The binder covers a largely nonpolar patch on a DUF2190 family protein from Azospirillum: a short strand with exposed backbone, flanked by loops rich in proline, alanine and valine. All structures and binding effects here come from computational prediction, and none is measured.

Target: MKGLLLATDDMGRCLDVIGVSDSRHTLVMAPGQGKTLPVPAGATMMLVNATANVWVQYDGPAAVPVVDDLGGGAPELNPGPRFIKGIAAIGISAAQACEVGVTFYRGGSL

Starting antibody Fv: VH: EVQLQQSGAELVKPGASVKISCKASGYIFLKYNMNWVKQSRGKSLEWIGYIFPYNGATNYNQRFKGKATLTVDKSSSTAYIQLNSLTSEDSAVYYCARTGEGGTPELEYWGQGTSVTVSS VL: DIVMTQTTSSLSASLGDRVTISCRASQDIYHELNWYQQKPDGTVKLLLYYASNLQSGVPSRFSGSGSGTDYSLTISNLEPEDIATYYCQQTRRNPPTFGGGTKLEIK

Predicted structure:
Amino acid sequence: MKGLLLATDDMGRCLDVIGVSDSRHTLVMAPGQGKTLPVPAGATMMLVNATANVWVQYDGPAAVPVVDDLGGGAPELNPGPRFIKGIAAIGISAAQACEVGVTFYRGGSL
Amino acid sequence: EVQLQQSGAELVKPGASVKISCKASGYIFLKYNMNWVKQSRGKSLEWIGYIFPYNGATNYNQRFKGKATLTVDKSSSTAYIQLNSLTSEDSAVYYCARTGEGGTPELEYWGQGTSVTVSS
Amino acid sequence: DIVMTQTTSSLSASLGDRVTISCRASQDIYHELNWYQQKPDGTVKLLLYYASNLQSGVPSRFSGSGSGTDYSLTISNLEPEDIATYYCQQTRRNPPTFGGGTKLEIK
């Protein structure tokens, strides 16, 4: 797992990019299927990408929403990069078959 | 309370088809995959496949492709398995079973089973 | 397909005994293993999921352990209602497959 460091230009200014991490994981999802991925030790940031829409839950199973959920704890659709400090597991589900890539980073001195 | 109620026993002739129902109650039917499992007499369990009632998508064990067809009726919260071109090797007890929360693969709730006997 | 093997097909034990039922996978399954109980009347229920998590409503005398290819179900303080056949199931790879079952009888 790679530390999260911003790239810099020739003048030392930070760029809006993050490096490649070696903590990369793939899931193959069947329709309506849910899977739980344990968060690697020391991981503080997560990036998720998929070939179809995915729903992500934190420290719990994810379910495809089939009715309204206005309680504030619903799974997140296609999340962007997330700080996940204190999260032990990621739940992922999809309505359609798809492939999912999950990348983790650790925050050292940042 | 989650309940899965299956249709009654079937005695059928070789070459015929049979359709078994599984009526679900006590939960949101569309939210969970419905699985079907076969158990031949005195033998282990075989997973046939599942259907996701929300969109009708299916996932079959390759061994049962062409033999089994999974469908749902959303309005009655009922799942079905149709078995075609029956032979004596299709004689078994067939169970429906619902997955766990979040589509996790464990079979959390089971129907009572439906016996199918194929005889001449 | 992943082959699940329960080498003991039948097991006899006395009330109050500690019983262990083994299950072996043909390849690593990373704790993606469930245990089911089938009563003599054909009724099936989930006991344990993800190798060691106890299903709601299942007595605490049931426990699971193992890793890699080798897993086990332990019943402490055996009771008469535990007369059943016990199946393991892997869910690591499609199709999910079951072990051959272990029939538990009381002496």

Numbering runs sequentially along each chain. H: and L: mark the antibody's heavy and light chains, and unprefixed residues belong to the target.

Step 1, H:Ile28Leu/H:Tyr50Phe/H:Phe52Leu, is likely very detrimental to binding relative to the starting design. Originally, H:Ile28 touches Val67, H:Tyr50 hydrogen-bonds to the Pro31 backbone, and H:Phe52 nestles among Pro31, Gly32, Val64 and Ala95. The variant has no reliable docking position. Losing a hydroxyl and a central ring could both matter, but the edits can't be separated here.

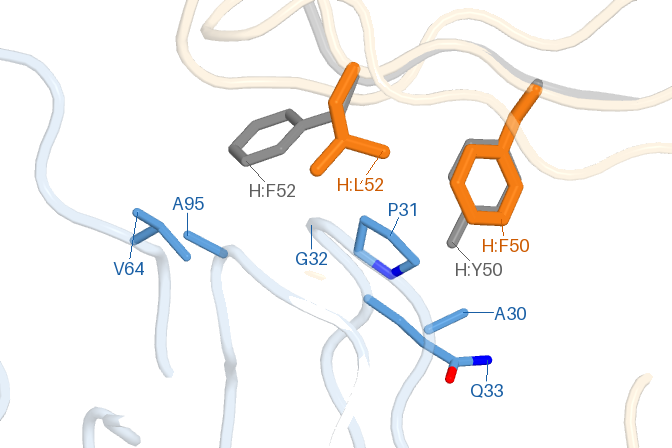
H:Phe52Leu and H:Tyr50Phe, overlaid on the earlier pose near Pro31, Gly32, Val64 and Ala95, with old side chains gray, new ones orange and target residues blue. Here and below, any dashes link polar atoms that lie close in one sampled model; the text goes by what most predictions agree on, which may be fewer bonds.

Step 2, H:Leu30Val, leaves predicted binding about as it is. Both side chains rest against Val66, so this CDR-H1 position seems to tolerate a slightly shorter hydrophobe. H:Leu30 stays.

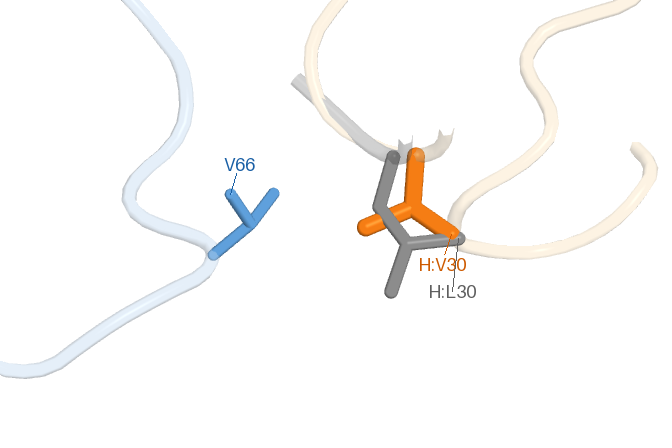
H:Leu30Val beside Val66.

In step 3, the H:Asn55Asp variant ranks far lower for predicted binding. The CDR-H2 asparagine hydrogen-bonds to the Ala95 backbone, while the aspartate version cannot be placed with confidence. Aspartate has nearly the same shape, so the likely trouble is trading a hydrogen-bond donor for a negative charge.

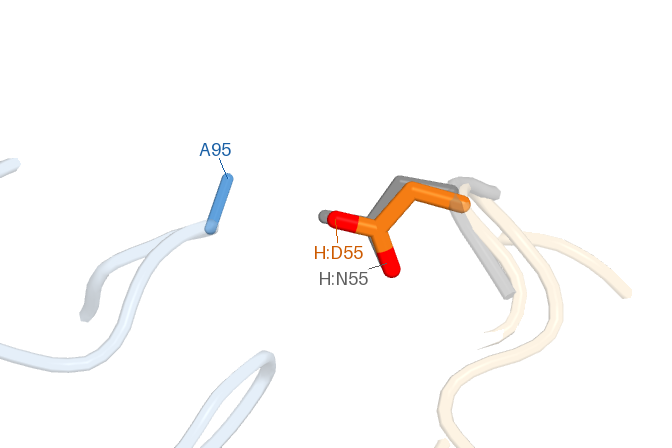
H:Asn55Asp beside Ala95.

With H:Phe52Arg in step 4, predicted affinity falls sharply. The ring's packing against Pro31, Gly32, Val64 and Ala95 gives way to an uncertain complex. Those residues offer no countercharge, which probably makes arginine costly to bury.

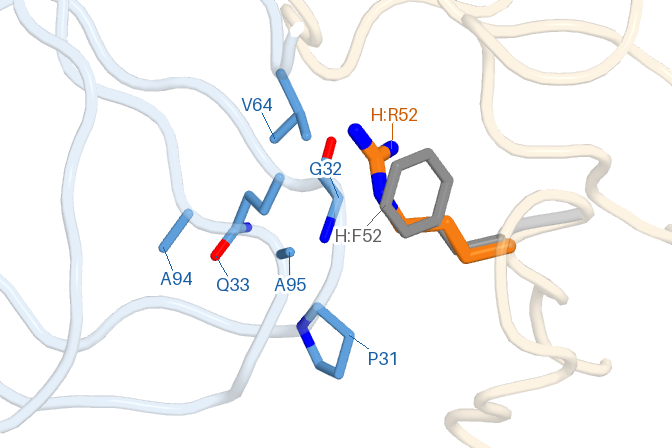
H:Phe52Arg overlaid on the earlier pose, near Pro31, Gly32, Val64 and Ala95.

Step 5 tries H:Phe52Lys, which severely impairs modelled binding. Again no dependable pose emerges. A flexible, charged chain appears to be a poor substitute for a flat ring in this nonpolar hollow.

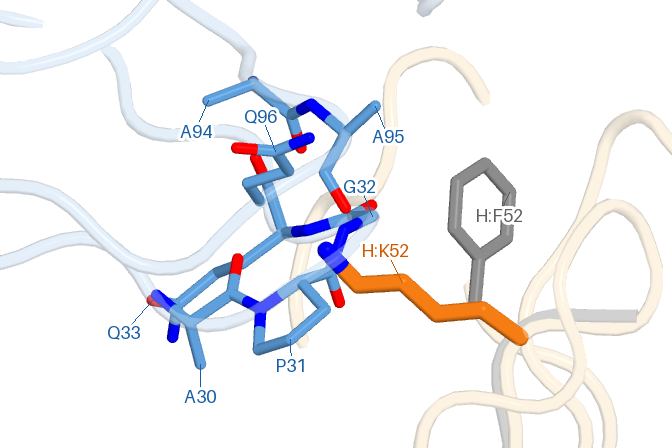
H:Phe52Lys overlaid on the earlier pose, near Pro31, Gly32 and Ala95.

Step 6, H:Gly103Asn, is likely beneficial for binding. The CDR-H3 glycine offers just a backbone-to-backbone hydrogen bond with Gly34. Asparagine keeps it, adds a hydrogen bond to the Gly32 backbone, and lies against Gly32 and Gln33. A small amide suits an exposed strand, and the gain apparently outweighs the packing lost by H:Ile28 on Val67, H:Asn33 on Gly32 and H:Phe52 on Pro31. This becomes the best design so far.

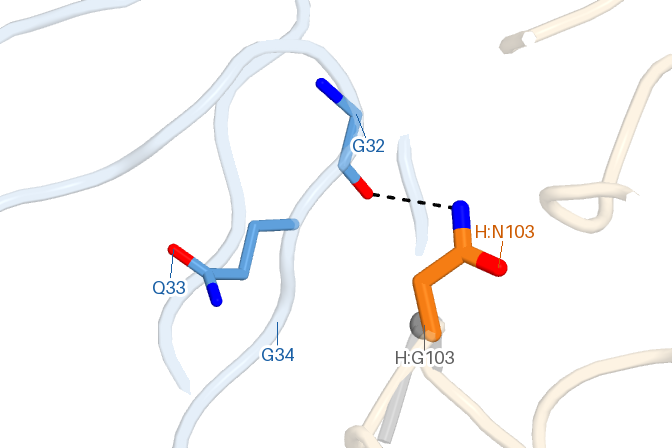
H:Gly103Asn along Gly32, Gln33 and Gly34.

Step 7, H:Leu30Ile/H:Lys31Pro/H:Tyr54Leu, makes little difference to predicted binding against that new baseline. Proline takes over lysine's contact with Val66. H:Ile30 only grazes Val66, and H:Leu54 merely brushes the Val64 and Val66 that tyrosine leans on. The looser packing has no evident net cost, and the edits are not kept.

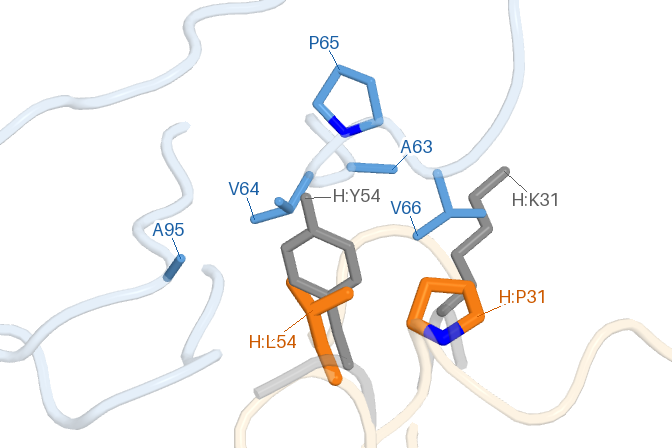
H:Tyr54Leu and H:Lys31Pro near Val64, Val66 and Ala95.

In step 8, the H:Ile28Thr/H:Glu101Tyr/L:Tyr30Arg variant ranks higher for predicted binding than the best design so far. H:Glu101 touches Pro61, whereas tyrosine covers both Pro61 and Ala63, and a ring plausibly suits those nonpolar residues better than a carboxylate. H:28 is marginal before and after, and L:30 has no lasting target contact either way. The tyrosine is the most visible change, though its contribution isn't isolated. All three edits carry forward as the new baseline.

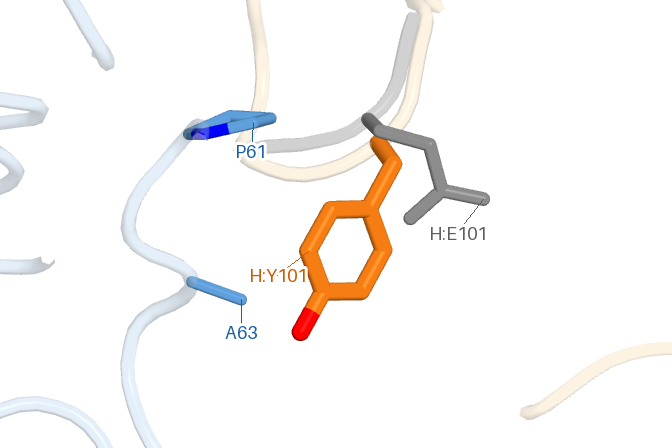
H:Glu101Tyr beside Pro61 and Ala63.

With H:Lys31Val/H:Tyr54Phe/H:Tyr101Met in step 9, predicted affinity drops steeply. The outgoing residues span one target loop, with H:Lys31 and H:Tyr54 on Val66 and H:Tyr101 on Pro61 and Ala63. All three replacements are hydrophobic, yet the variant has no trustworthy pose from which to assign blame.

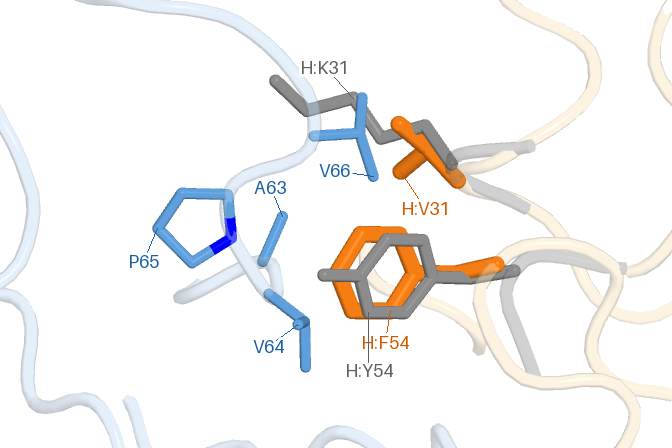
H:Lys31Val and H:Tyr54Phe near Ala63, Val64, Pro65 and Val66.

Step 10 takes H:Lys31Val alone, and it greatly impairs modelled binding. Valine contacts Val66 just as lysine does, so the contacts don't explain the drop. This edit could be enough to account for step 9. Lysine's charge may not be essential, since proline is tolerated in the step 7 combination.

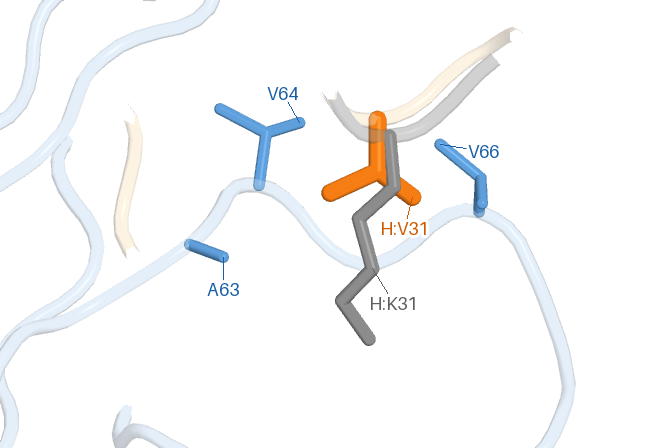
H:Lys31Val near Ala63, Val64 and Val66.

Step 11, H:Leu30Ala/H:Gly102Ser/H:Thr104Ile, is likely detrimental to binding. H:Ser102 gains a backbone hydrogen bond with Gly34 and packs against Pro61, both only fleeting neighbours of the glycine, and H:Phe52 regains Pro31. However, H:Ala30 hardly reaches Val66, H:Tyr101 loses Ala63, and H:104 remains peripheral. The lost packing may outweigh the gains.

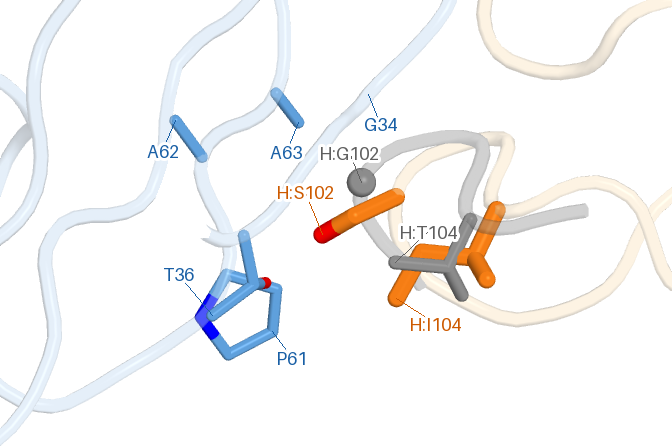
H:Gly102Ser and H:Thr104Ile near Gly34, Thr36 and Pro61.

Step 12, H:Tyr50Phe, weakens predicted binding. Without the hydroxyl, the hydrogen bond to the Pro31 backbone goes, and the ring sits against Ala30 and Pro31. H:Asn33 picks up a bond to that backbone and H:Phe52 regains Pro31, but H:Tyr101 loses Ala63 and H:Asn103 loses Gln33. The hydroxyl may help hold the antibody where CDR-H3 fits well.

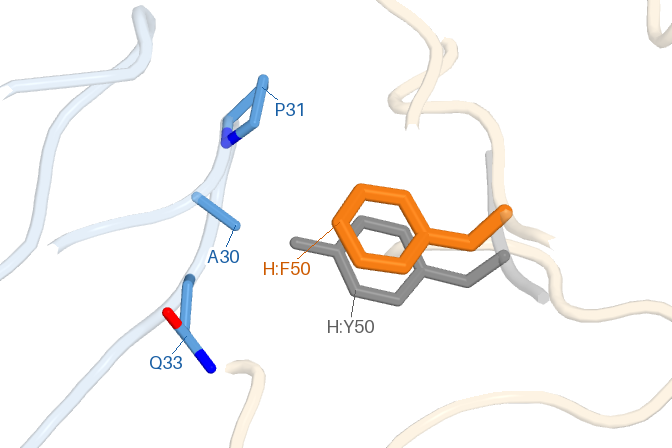
H:Tyr50Phe near Ala30, Pro31 and Gln33.

In step 13, the H:Tyr50Ala variant ranks below the best design so far for predicted binding. Alanine makes no stable target contact, and the neighbouring contacts shift just as in step 12. Seeing the same pattern with and without a ring points to the hydroxyl as the important feature.

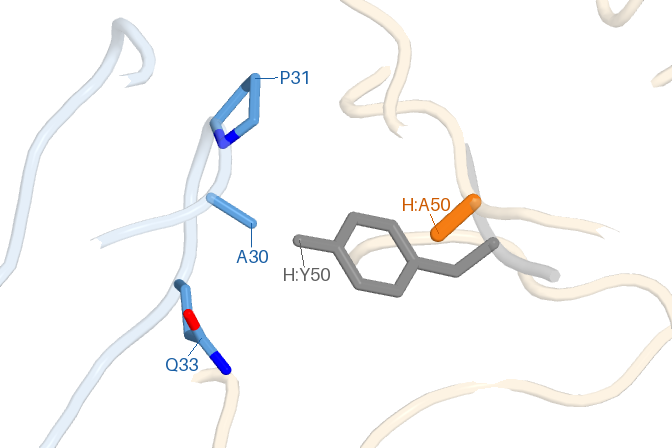
H:Tyr50Ala near Ala30, Pro31 and Gln33.

With H:Phe52Trp in step 14, predicted affinity falls. Tryptophan keeps phenylalanine's contacts with Gly32, Val64 and Ala95, but H:Leu30 comes off Val66 and H:Asn55 loses its bond to Ala95. The larger ring probably nudges its neighbours out of place.

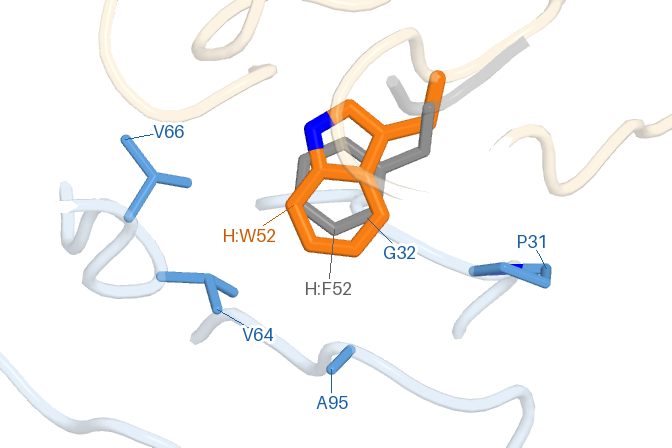
H:Phe52Trp among Gly32, Val64, Val66 and Ala95.

Step 15, H:Tyr101Glu/L:Arg30Tyr/L:His31Lys, impairs modelled binding. It undoes two edits from step 8, and the restored glutamate touches Pro61 without reaching Ala63. Neither light-chain position holds a contact with the target before or after. That fits a useful role for H:Tyr101, although indirect light-chain effects remain possible.

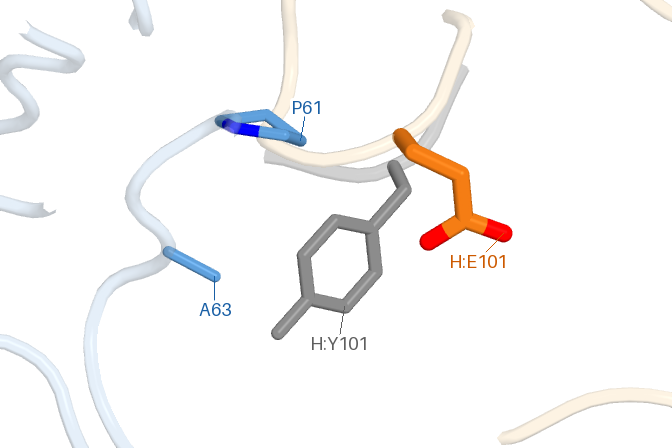
H:Tyr101Glu beside Pro61 and Ala63.

Step 16, H:Thr58Lys/H:Asn59Tyr/H:Asn103Ser, is likely detrimental to binding. H:Ser103 retains the backbone bond with Gly34 but gives up asparagine's bond to Gly32 and its packing on Gly32 and Gln33. H:58 loses a faint touch on Pro31, and H:59 skims Ala30 either way. Given step 6, losing the amide is the likeliest cause.

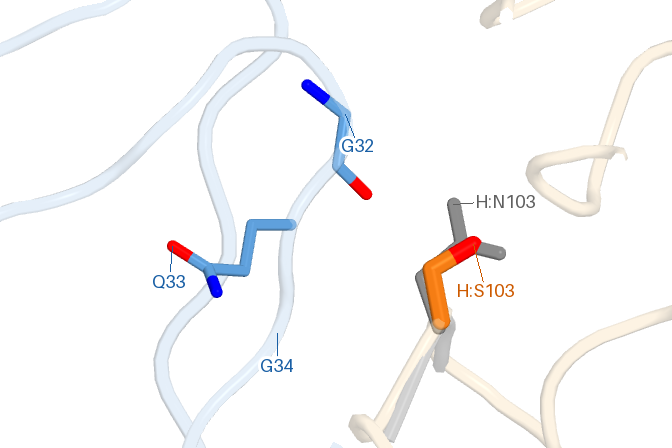
H:Asn103Ser along Gly32, Gln33 and Gly34.

Step 17, H:Phe52Trp/H:Glu106Tyr/L:His31Lys, greatly weakens predicted binding. As in step 14, tryptophan keeps its own contacts while H:Leu30 loses Val66 and H:Asn55 loses Ala95. H:106 and L:31 make no sustained target contact in either form, so the contacts don't show why this fares worse than tryptophan alone.

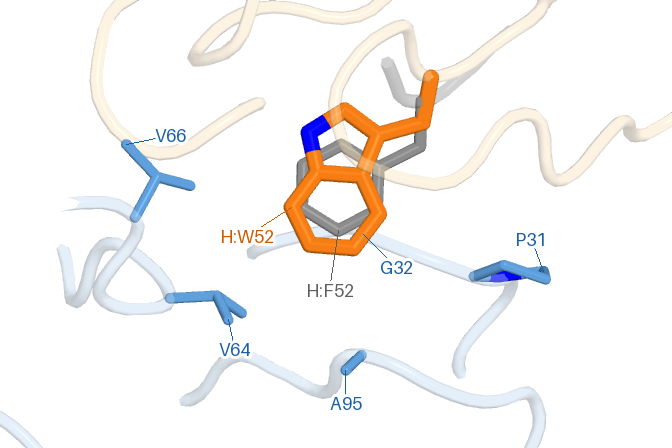
H:Phe52Trp among Gly32, Val64, Val66 and Ala95.

The best design overall is the one from step 8, carrying H:Ile28Thr/H:Glu101Tyr/H:Gly103Asn/L:Tyr30Arg. It ranks far above the start for predicted binding, and its modelled interface is moderately confident.

Final antibody Fv: VH: EVQLQQSGAELVKPGASVKISCKASGYTFLKYNMNWVKQSRGKSLEWIGYIFPYNGATNYNQRFKGKATLTVDKSSSTAYIQLNSLTSEDSAVYYCARTGYGNTPELEYWGQGTSVTVSS VL: DIVMTQTTSSLSASLGDRVTISCRASQDIRHELNWYQQKPDGTVKLLLYYASNLQSGVPSRFSGSGSGTDYSLTISNLEPEDIATYYCQQTRRNPPTFGGGTKLEIK

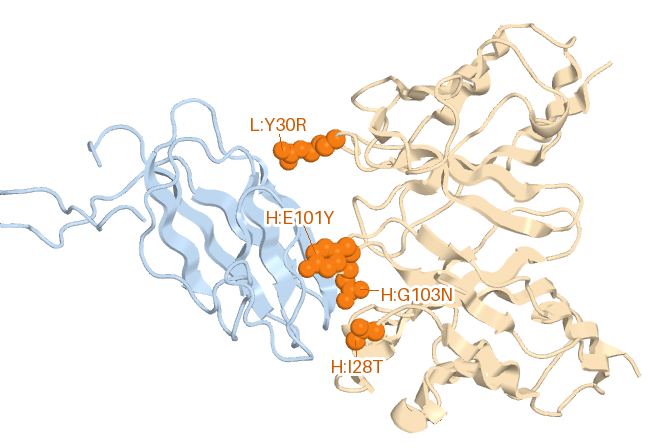
The whole final complex, with the target pale blue, the binder pale orange and side chains that differ from the start as orange spheres.

For this target, the predictions favor neutral polar groups that reach exposed backbone, surrounded by well-sized nonpolar packing, with the heavy chain carrying the interface. That means the H:Tyr50 hydroxyl at Pro31, the H:Asn55 amide at Ala95, and H:Asn103 along Gly32 to Gly34. They favor phenylalanine at H:52 against Gly32, Val64 and Ala95 and, less conclusively, tyrosine at H:101 over Pro61 and Ala63. H:Ala57 rests on Pro31, while H:Leu30, H:Lys31 and H:Tyr54 cover Val66, where some substitution is tolerated, including valine at H:30. They disfavor a positive charge or extra bulk at H:52, aspartate at H:55, losing the hydroxyl at H:50, and valine at H:31.